The target was arabinose 5-phosphate isomerase.

Target sequence: MRVPGISDYKNRVIITGVGKNANIAAKASETFASLGIPSLYLNTGHYLHGDAGFIAPDDVLVHISRSGKTEEMLAVAKHLRQIRPNVKQILLHCNPELNSGIKFLFDYTFCTGLAKEIDEHNLAPTMSTTLLLALIDTFAINLSHERGFTPNDFLTFHPGGALGQQLRDAK

Starting nanobody, numbered sequentially along the chain: QVQLQESGGGLVQAGGSLRLSCAASGNPAYLRGMGWYRQAPGKEREFVAAIKLGGTTYYADSVKGRFTISRDNAKNTVYLQMNSLKPEDTAVYYCASGGGVYWGQGTQVTVSS

The predicted pose of the binder on its target:
Amino acid sequence: MRVPGISDYKNRVIITGVGKNANIAAKASETFASLGIPSLYLNTGHYLHGDAGFIAPDDVLVHISRSGKTEEMLAVAKHLRQIRPNVKQILLHCNPELNSGIKFLFDYTFCTGLAKEIDEHNLAPTMSTTLLLALIDTFAINLSHERGFTPNDFLTFHPGGALGQQLRDAK
Amino acid sequence: QVQLQESGGGLVQAGGSLRLSCAASGNPAYLRGMGWYRQAPGKEREFVAAIKLGGTTYYADSVKGRFTISRDNAKNTVYLQMNSLKPEDTAVYYCASGGGVYWGQGTQVTVSS
């Protein structure tokens, strides 16, 4: 998964989502940071109530939404397009039937495929959140690789971790 | 700040063709993606087609195979070629930019049986 322009050093990756996808967004931002990619989680409701100024002109905003139609997400995407038209907006979703008009609002969209939830009634975010997490982790690894991130760089950002110790021992 | 001016609408018989044009000017940041929406009387405005600066196109299912969107980047102009027109294509057609953030004033397309 490759997105032109995102590998630029100065592009922070801001990640947002609603409900359980907010938890996925928060975890993903920490994964990006651990791989040397400046990244933060942005609460969708906080954007709509005053935090729009958090987004800088060189940021990339990643939206996580199972349906691709979450009202709050669409409100954020439309507003950001008005105030920061050059910020790249990416949608990660699980809806193969997503309307082309919605896709047009985003610079890029990526679909996991249909994510039927594990529960009997297809209601509890289980499969969808797992697939979206796998997708965004893949994006993080690919972007980190494109920026030339190395095991020694990992040591720099993980001084206390077991992997960081292993890398120091191997030098 | 974007200005969008549609042209090319009119009355046409079912099965006929029309070509819509949208001339755009203003801040290029808002013109990377351009497209067409339409609104029939008593209905919500709906997506028809869009094209990005790099040439990627998007179509509503109801128009795939009949409508073709294209753009002339030198003139900042987007075209909608509408073939095999049906009475249900009757609507005001709006040029849009920025994923639907900016709109033109619209041009009427009427398809008679």

All structures and binding effects here were computed rather than measured, and may be mistaken.

## Mutant 1: Y30→F

Y30, in the nanobody's CDR1, lay against target Q82 and P85 and hydrogen-bonded to the Q82 backbone. Relative to the parent (the best design so far, here the starting one), Y30→F was predicted to give a poorer binder.

The mutant could not be placed on the target with confidence. Phenylalanine keeps the ring but lacks the hydroxyl, so the hydrogen bond may have helped seat an aromatic ring in this particular parent.

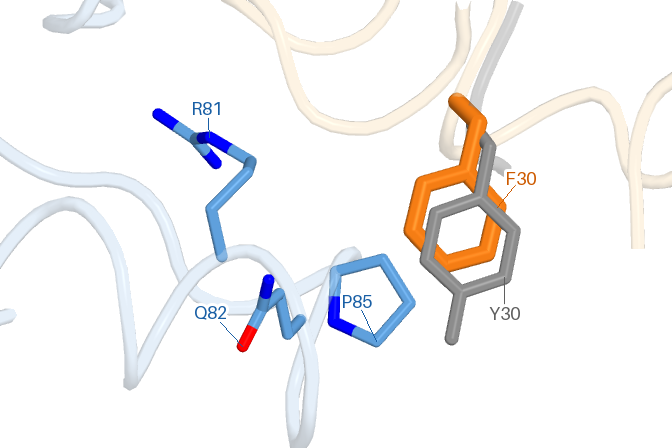
Y30→F beside target R81, Q82 and P85, with the old side chain in gray, the new one in orange and target residues in blue. Throughout, dashed lines are the polar contacts of just the one model drawn; a bond that most other predictions lack is treated as absent in the text.

## Mutant 2: R32→I

R32 in CDR1 formed a salt bridge with target D107 and a hydrogen bond to the backbone of target P85, while sitting near the like charge of target R81. The prediction marked R32→I as strongly affinity-reducing.

No reliable bound structure emerged. Isoleucine can make neither polar interaction, and their loss probably outweighed any relief of charge repulsion.

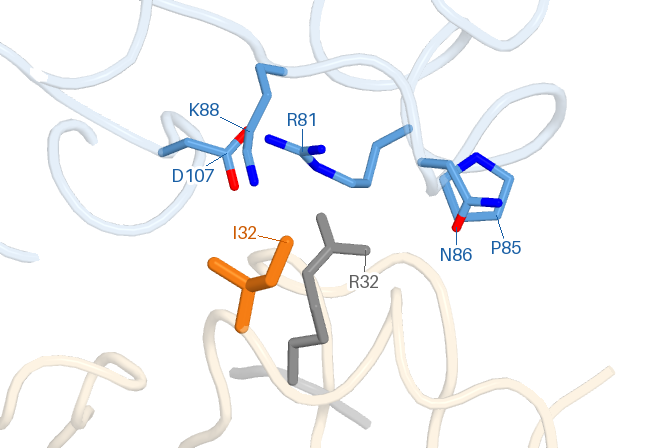
R32→I with target R81, P85, N86, K88 and D107.

## Mutant 3: R32→K and Y59→N

R32→K changed the partner of target D107 to another positive residue, and Y59→N replaced a CDR2 residue whose backbone hydrogen-bonded to target S100. Computed binding was essentially unchanged, and the parent was retained.

K32 hydrogen-bonded to target N86 in place of arginine's contacts, N59 only grazed target S100, and binder Y58 gained contact with target F104. Gains and losses may have balanced, but the pair did not reveal either mutation's separate effect.

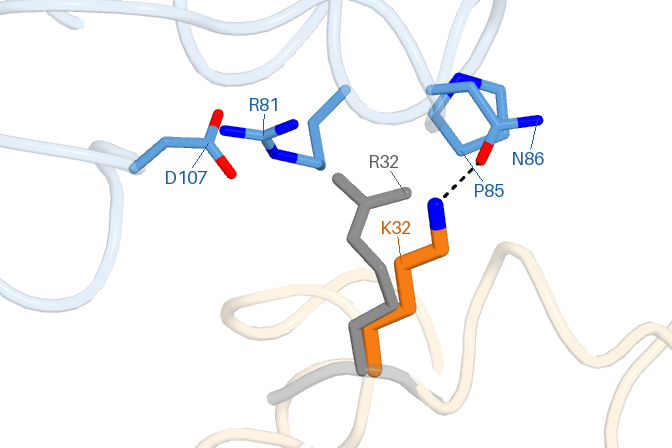
R32→K with target R81, P85, N86 and D107.

## Mutant 4: A29→L and G100→W

A29 in CDR1 rested on target P85, and G100 in CDR3 lightly touched target F104. With A29→L and G100→W, the nanobody was expected to bind much more loosely than the parent.

Its position on the target was uncertain. Both mutations added bulk, so crowding was a plausible cause at either site or both.

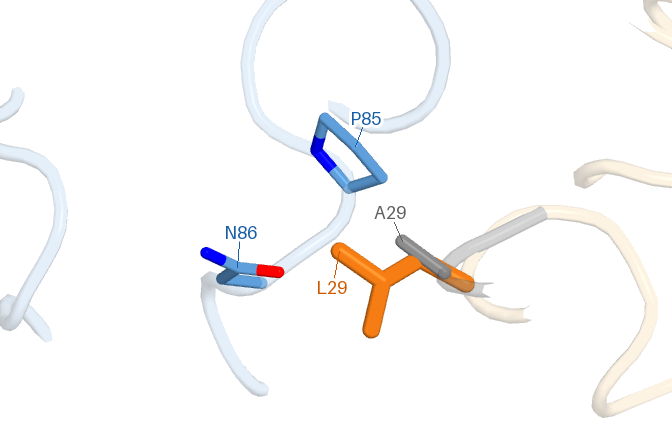
A29→L with target P85 and N86.

## Mutant 5: G98→A and G100→R

These CDR3 glycines made only glancing contacts, G98 with target R81 and L105 and G100 with target F104. Relative to the parent, G98→A with G100→R made a far poorer predicted binder.

There was no dependable complex to inspect. Glycine allows backbone conformations that other residues resist, so the loop may have been distorted, although neither mutation could be blamed individually.

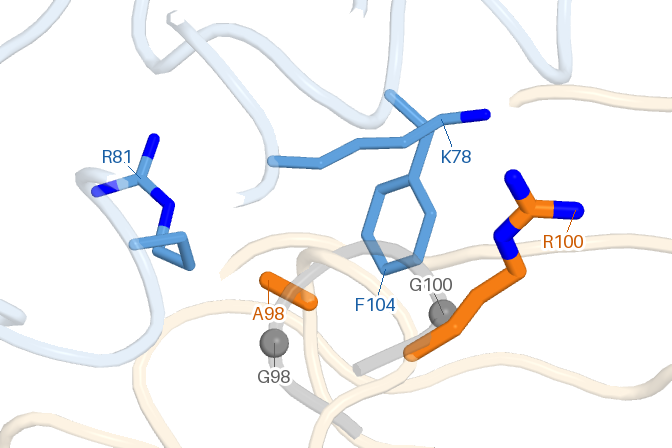
G98→A and G100→R with target K78, R81 and F104.

## Mutant 6: K52→H

K52 in CDR2 hydrogen-bonded to the backbone of target F106 and D107. K52→H was computed to be affinity-enhancing, and this mutant became the parent.

H52 only brushed target D107. Elsewhere, binder A29 gained contact with target N86, and binder Y30 ceased to lie against target Q82. These contacts did not readily explain the gain, since two hydrogen-bond partners had been given up.

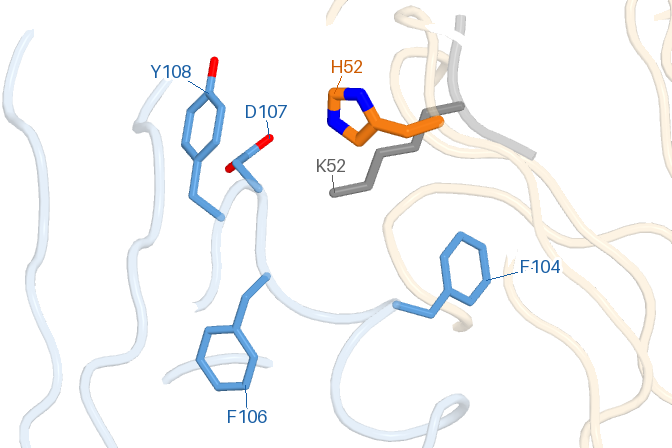
K52→H with target F104, F106, D107 and Y108.

## Mutant 7: G100→A

G100→A added a single methyl group where CDR3 skimmed target F104. Predicted binding was weakened relative to the parent.

A100 still made only marginal contact with that ring. The methyl thus added no useful packing and may have strained a loop conformation suited to glycine, consistent with the earlier double mutants that changed this position.

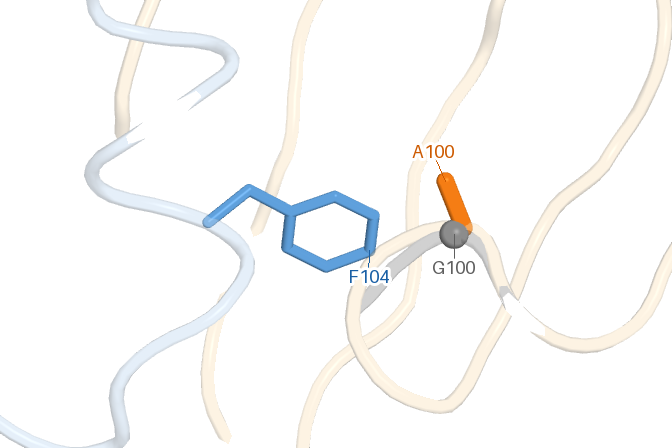
G100→A with target F104.

## Mutant 8: M34→Y

M34 in CDR1 had minimal contact with target F104. The M34→Y mutant was modelled as a much looser binder than the parent.

No trustworthy binding arrangement was found. The side chain at this position usually points into a nanobody's core, so a rigid, bulky tyrosine may have disturbed the support beneath CDR1.

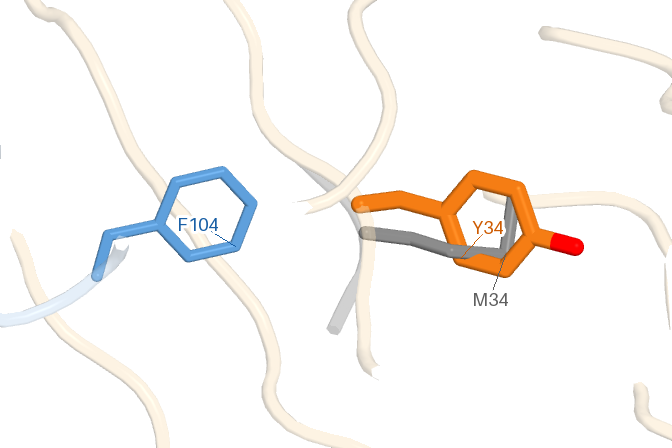
M34→Y with target F104.

## Mutant 9: R32→S and G100→T

R32→S removed the arginine that bonded to target P85 and D107, while G100→T put a branched residue in place of the glycine next to target F104. Together they were predicted to make the nanobody a far poorer binder than the parent.

The complex could not be modelled confidently. Serine is too short to reach as arginine does, and threonine restricts the backbone. Either could have contributed, as single mutations at both sites had already fared badly.

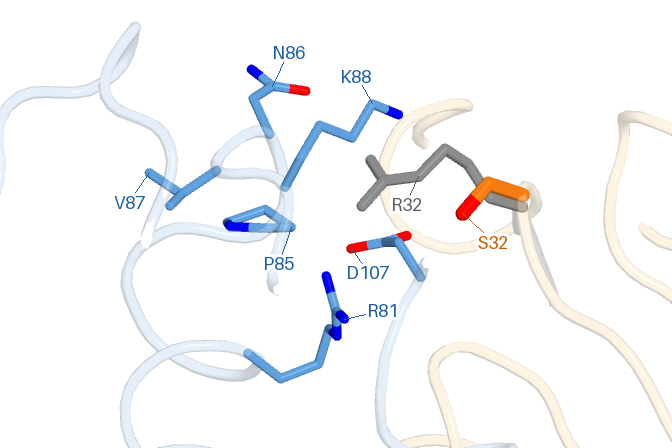
R32→S with target R81, P85, N86, V87, K88 and D107.

## Mutant 10: Y30→I

In the current parent, Y30 leaned on target P85 but no longer bonded to target Q82. The prediction classed Y30→I as affinity-enhancing, and it was carried forward alongside H52.

I30 kept the contact with target P85, and binder R32 now also lay against target K88. With no hydrogen bond left to preserve, a compact aliphatic side chain may have fitted the proline better. Phenylalanine had been tried in a different parent, so the two replacements were not directly comparable.

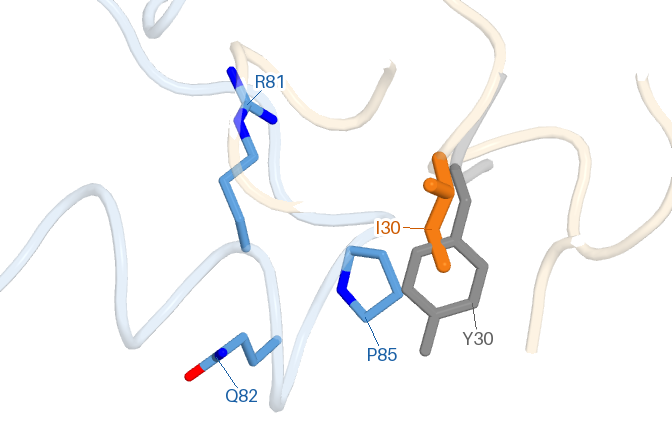
Y30→I with target R81, Q82 and P85.

## Mutant 11: H52→K

H52→K restored the original lysine where histidine just reached target D107. Computed binding was about level with the parent, so H52 stayed.

Lysine recovered its hydrogen bonds to the backbone of target F106 and D107 without a net benefit, perhaps because stripping water from a charged group offset them. Histidine's earlier advantage seemed to depend on the surrounding sequence.

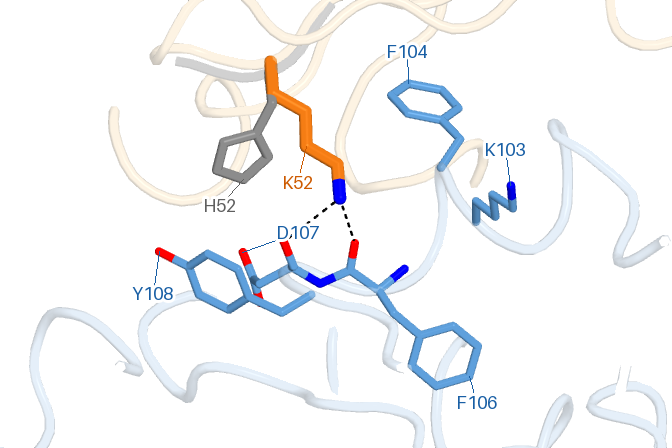
H52→K with target K103, F104, F106, D107 and Y108.

## Mutant 12: G99→M

G99 in CDR3 made faint contact with target F104 and L105. G99→M was expected to leave the nanobody much more loosely bound than the parent.

M99 packed against target R81, F104 and L105, but binder Y37 lost contact with target F104, and binder V101 with target K78. The flexible side chain may have displaced existing packing without offering enough in return.

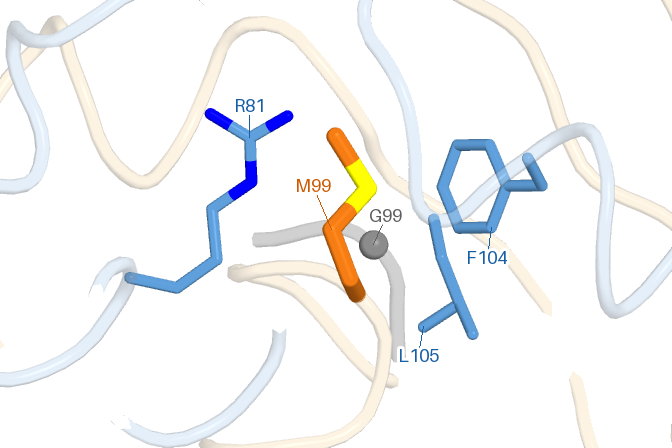
G99→M with target R81, F104 and L105.

## Mutant 13: G99→Y

G99→Y placed an aromatic ring at the same site on the edge of target F104 and L105. Relative to the parent, it gave an equivalent predicted binder, and the parent stood.

Y99 contacted target R81, F104, L105 and D107 and hydrogen-bonded to D107. Binder H52 gained packing with target D107 and binder Y58 with target F104, while binder Y37 lost its contact with F104. Unlike methionine, tyrosine apparently repaid the cost of fitting a large side chain here.

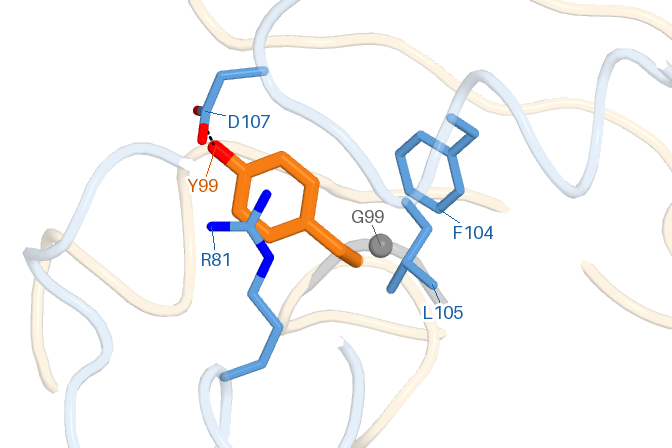
G99→Y with target R81, F104, L105 and D107.

## Mutant 14: G54→D and G99→Y

G54→D changed a CDR2 residue with no consistent target contact, and G99→Y again replaced the glycine bordering target F104 and L105. The pair was computed to be affinity-enhancing, and both mutations entered the parent.

The contact changes matched those of G99→Y alone, and D54 found no stable partner. Comparison with the previous mutant pointed to G54→D as the source of the gain, at least alongside Y99. The contacts did not explain it, though altered loop shape or long-range electrostatics might have played a part.

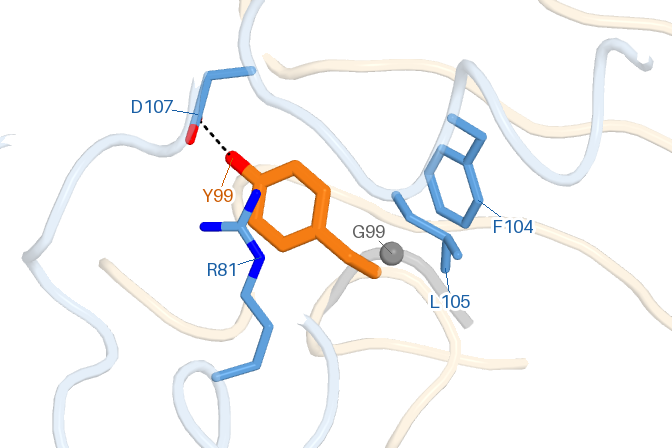
G99→Y in the double mutant, with target R81, F104, L105 and D107.

## Mutant 15: G33→A

G33 in CDR1 scarcely touched target F104. With G33→A, predicted binding was greatly weakened relative to the parent.

A33 pressed against target F104, while binder H52 lost both its hydrogen bond to the F104 backbone and its packing with target D107. The methyl probably acted as a wedge, making one contact at the expense of better ones.

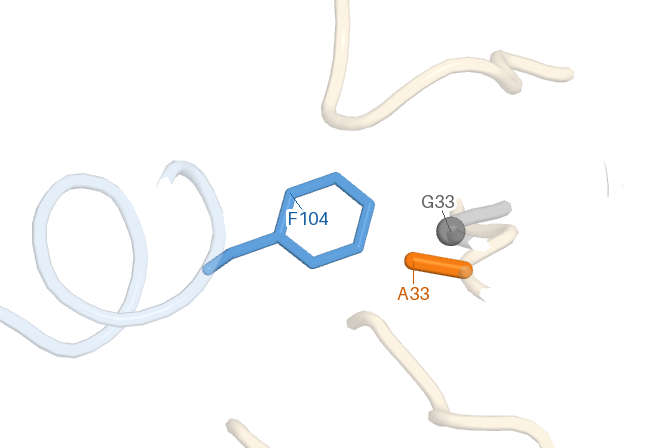
G33→A with target F104.

## Mutant 16: R32→K

R32 now lay along target K88 as well as bonding to target P85 and D107. R32→K, this time alone, was predicted to give a looser binder than the parent.

K32 kept none of those contacts and hydrogen-bonded to target N86 instead. Positive charge alone seemed insufficient in this parent, probably because arginine's longer, forked side chain can engage several partners at once. The neutral result in mutant 3 had involved a different parent and a second mutation.

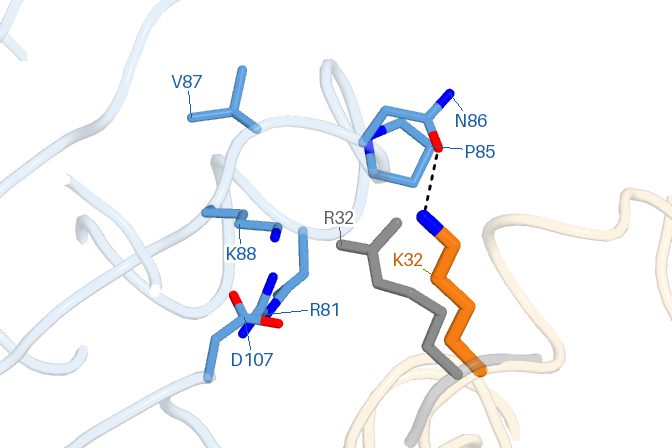
R32→K with target R81, P85, N86, V87, K88 and D107.

## Mutant 17: A29→N

A29 sat against target P85 and N86. Relative to the parent, A29→N made the nanobody a poorer binder in the prediction.

N29 retained both contacts, but binder R32 lost its packing with target K88. The larger, polar side chain may have shifted CDR1 while gaining no hydrogen bond to the target in compensation.

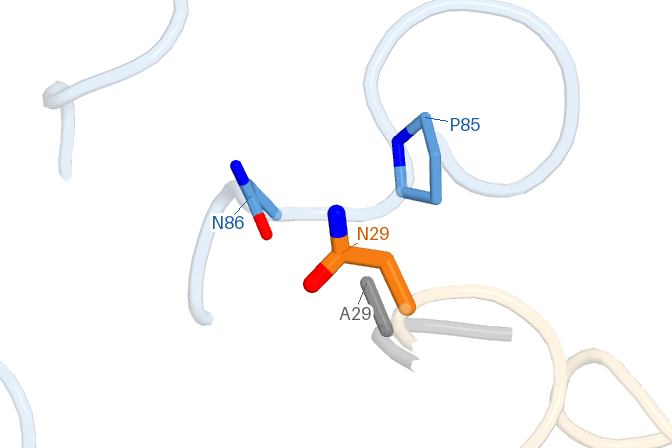
A29→N with target P85 and N86.

## Mutant 18: Y99→K

Y99 nestled among target R81, F104, L105 and D107, with a hydrogen bond to D107. Y99→K was predicted to be strongly affinity-reducing.

No convincing bound arrangement remained. Lysine lacks the broad face of the ring and would bring a positive charge near target R81, either of which could have accounted for the loss.

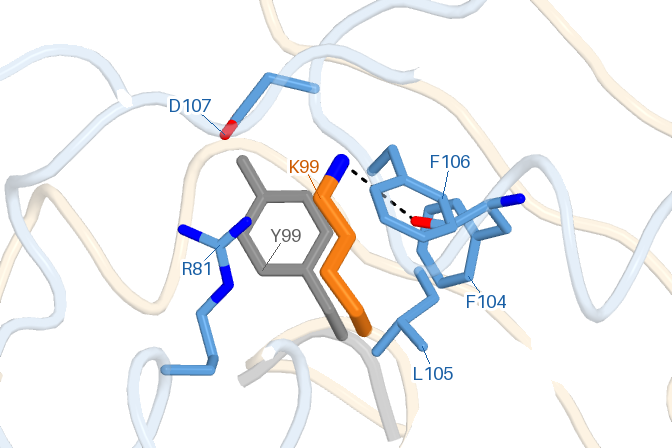
Y99→K with target R81, F104, L105, F106 and D107.

## What the predictions favored

The best design was mutant 14, which carried Y30→I, K52→H, G54→D and G99→Y. It was predicted to bind far better than the starting nanobody, and its interface was modelled with confidence.

Final sequence: QVQLQESGGGLVQAGGSLRLSCAASGNPAILRGMGWYRQAPGKEREFVAAIHLDGTTYYADSVKGRFTISRDNAKNTVYLQMNSLKPEDTAVYYCASGYGVYWGQGTQVTVSS

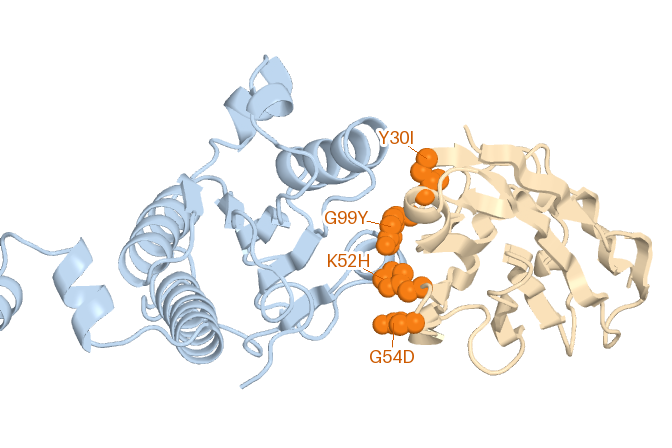
The final complex, with the target in pale blue, the binder in pale orange and the side chains that differ from the start as orange spheres.

The predictions favored a binder that surrounded the target's helical F104 with aromatic and small nonpolar side chains, supplied here by F47, A50, H52, Y58 and Y99. The backbone of binder Y59 bonded to target S100, and binder V101 lay against target K78, R81 and Q82. At position 99, tyrosine alone only matched glycine, but it belonged to the best design together with D54. At position 52, histidine equalled or bettered lysine.

Along the target loop from P85 to K88, the preferred binder residues were compact, nonpolar A29 and I30, together with an arginine at 32 that could bond to both the backbone of target P85 and the carboxylate of target D107.

The predictions disfavored replacing the binder's R32, adding even a methyl at G33 or G100, and introducing asparagine at 29, tyrosine at 34, or methionine or lysine at 99. Extra packing around target F104 was no benefit in itself, and had to be weighed against the contacts it displaced.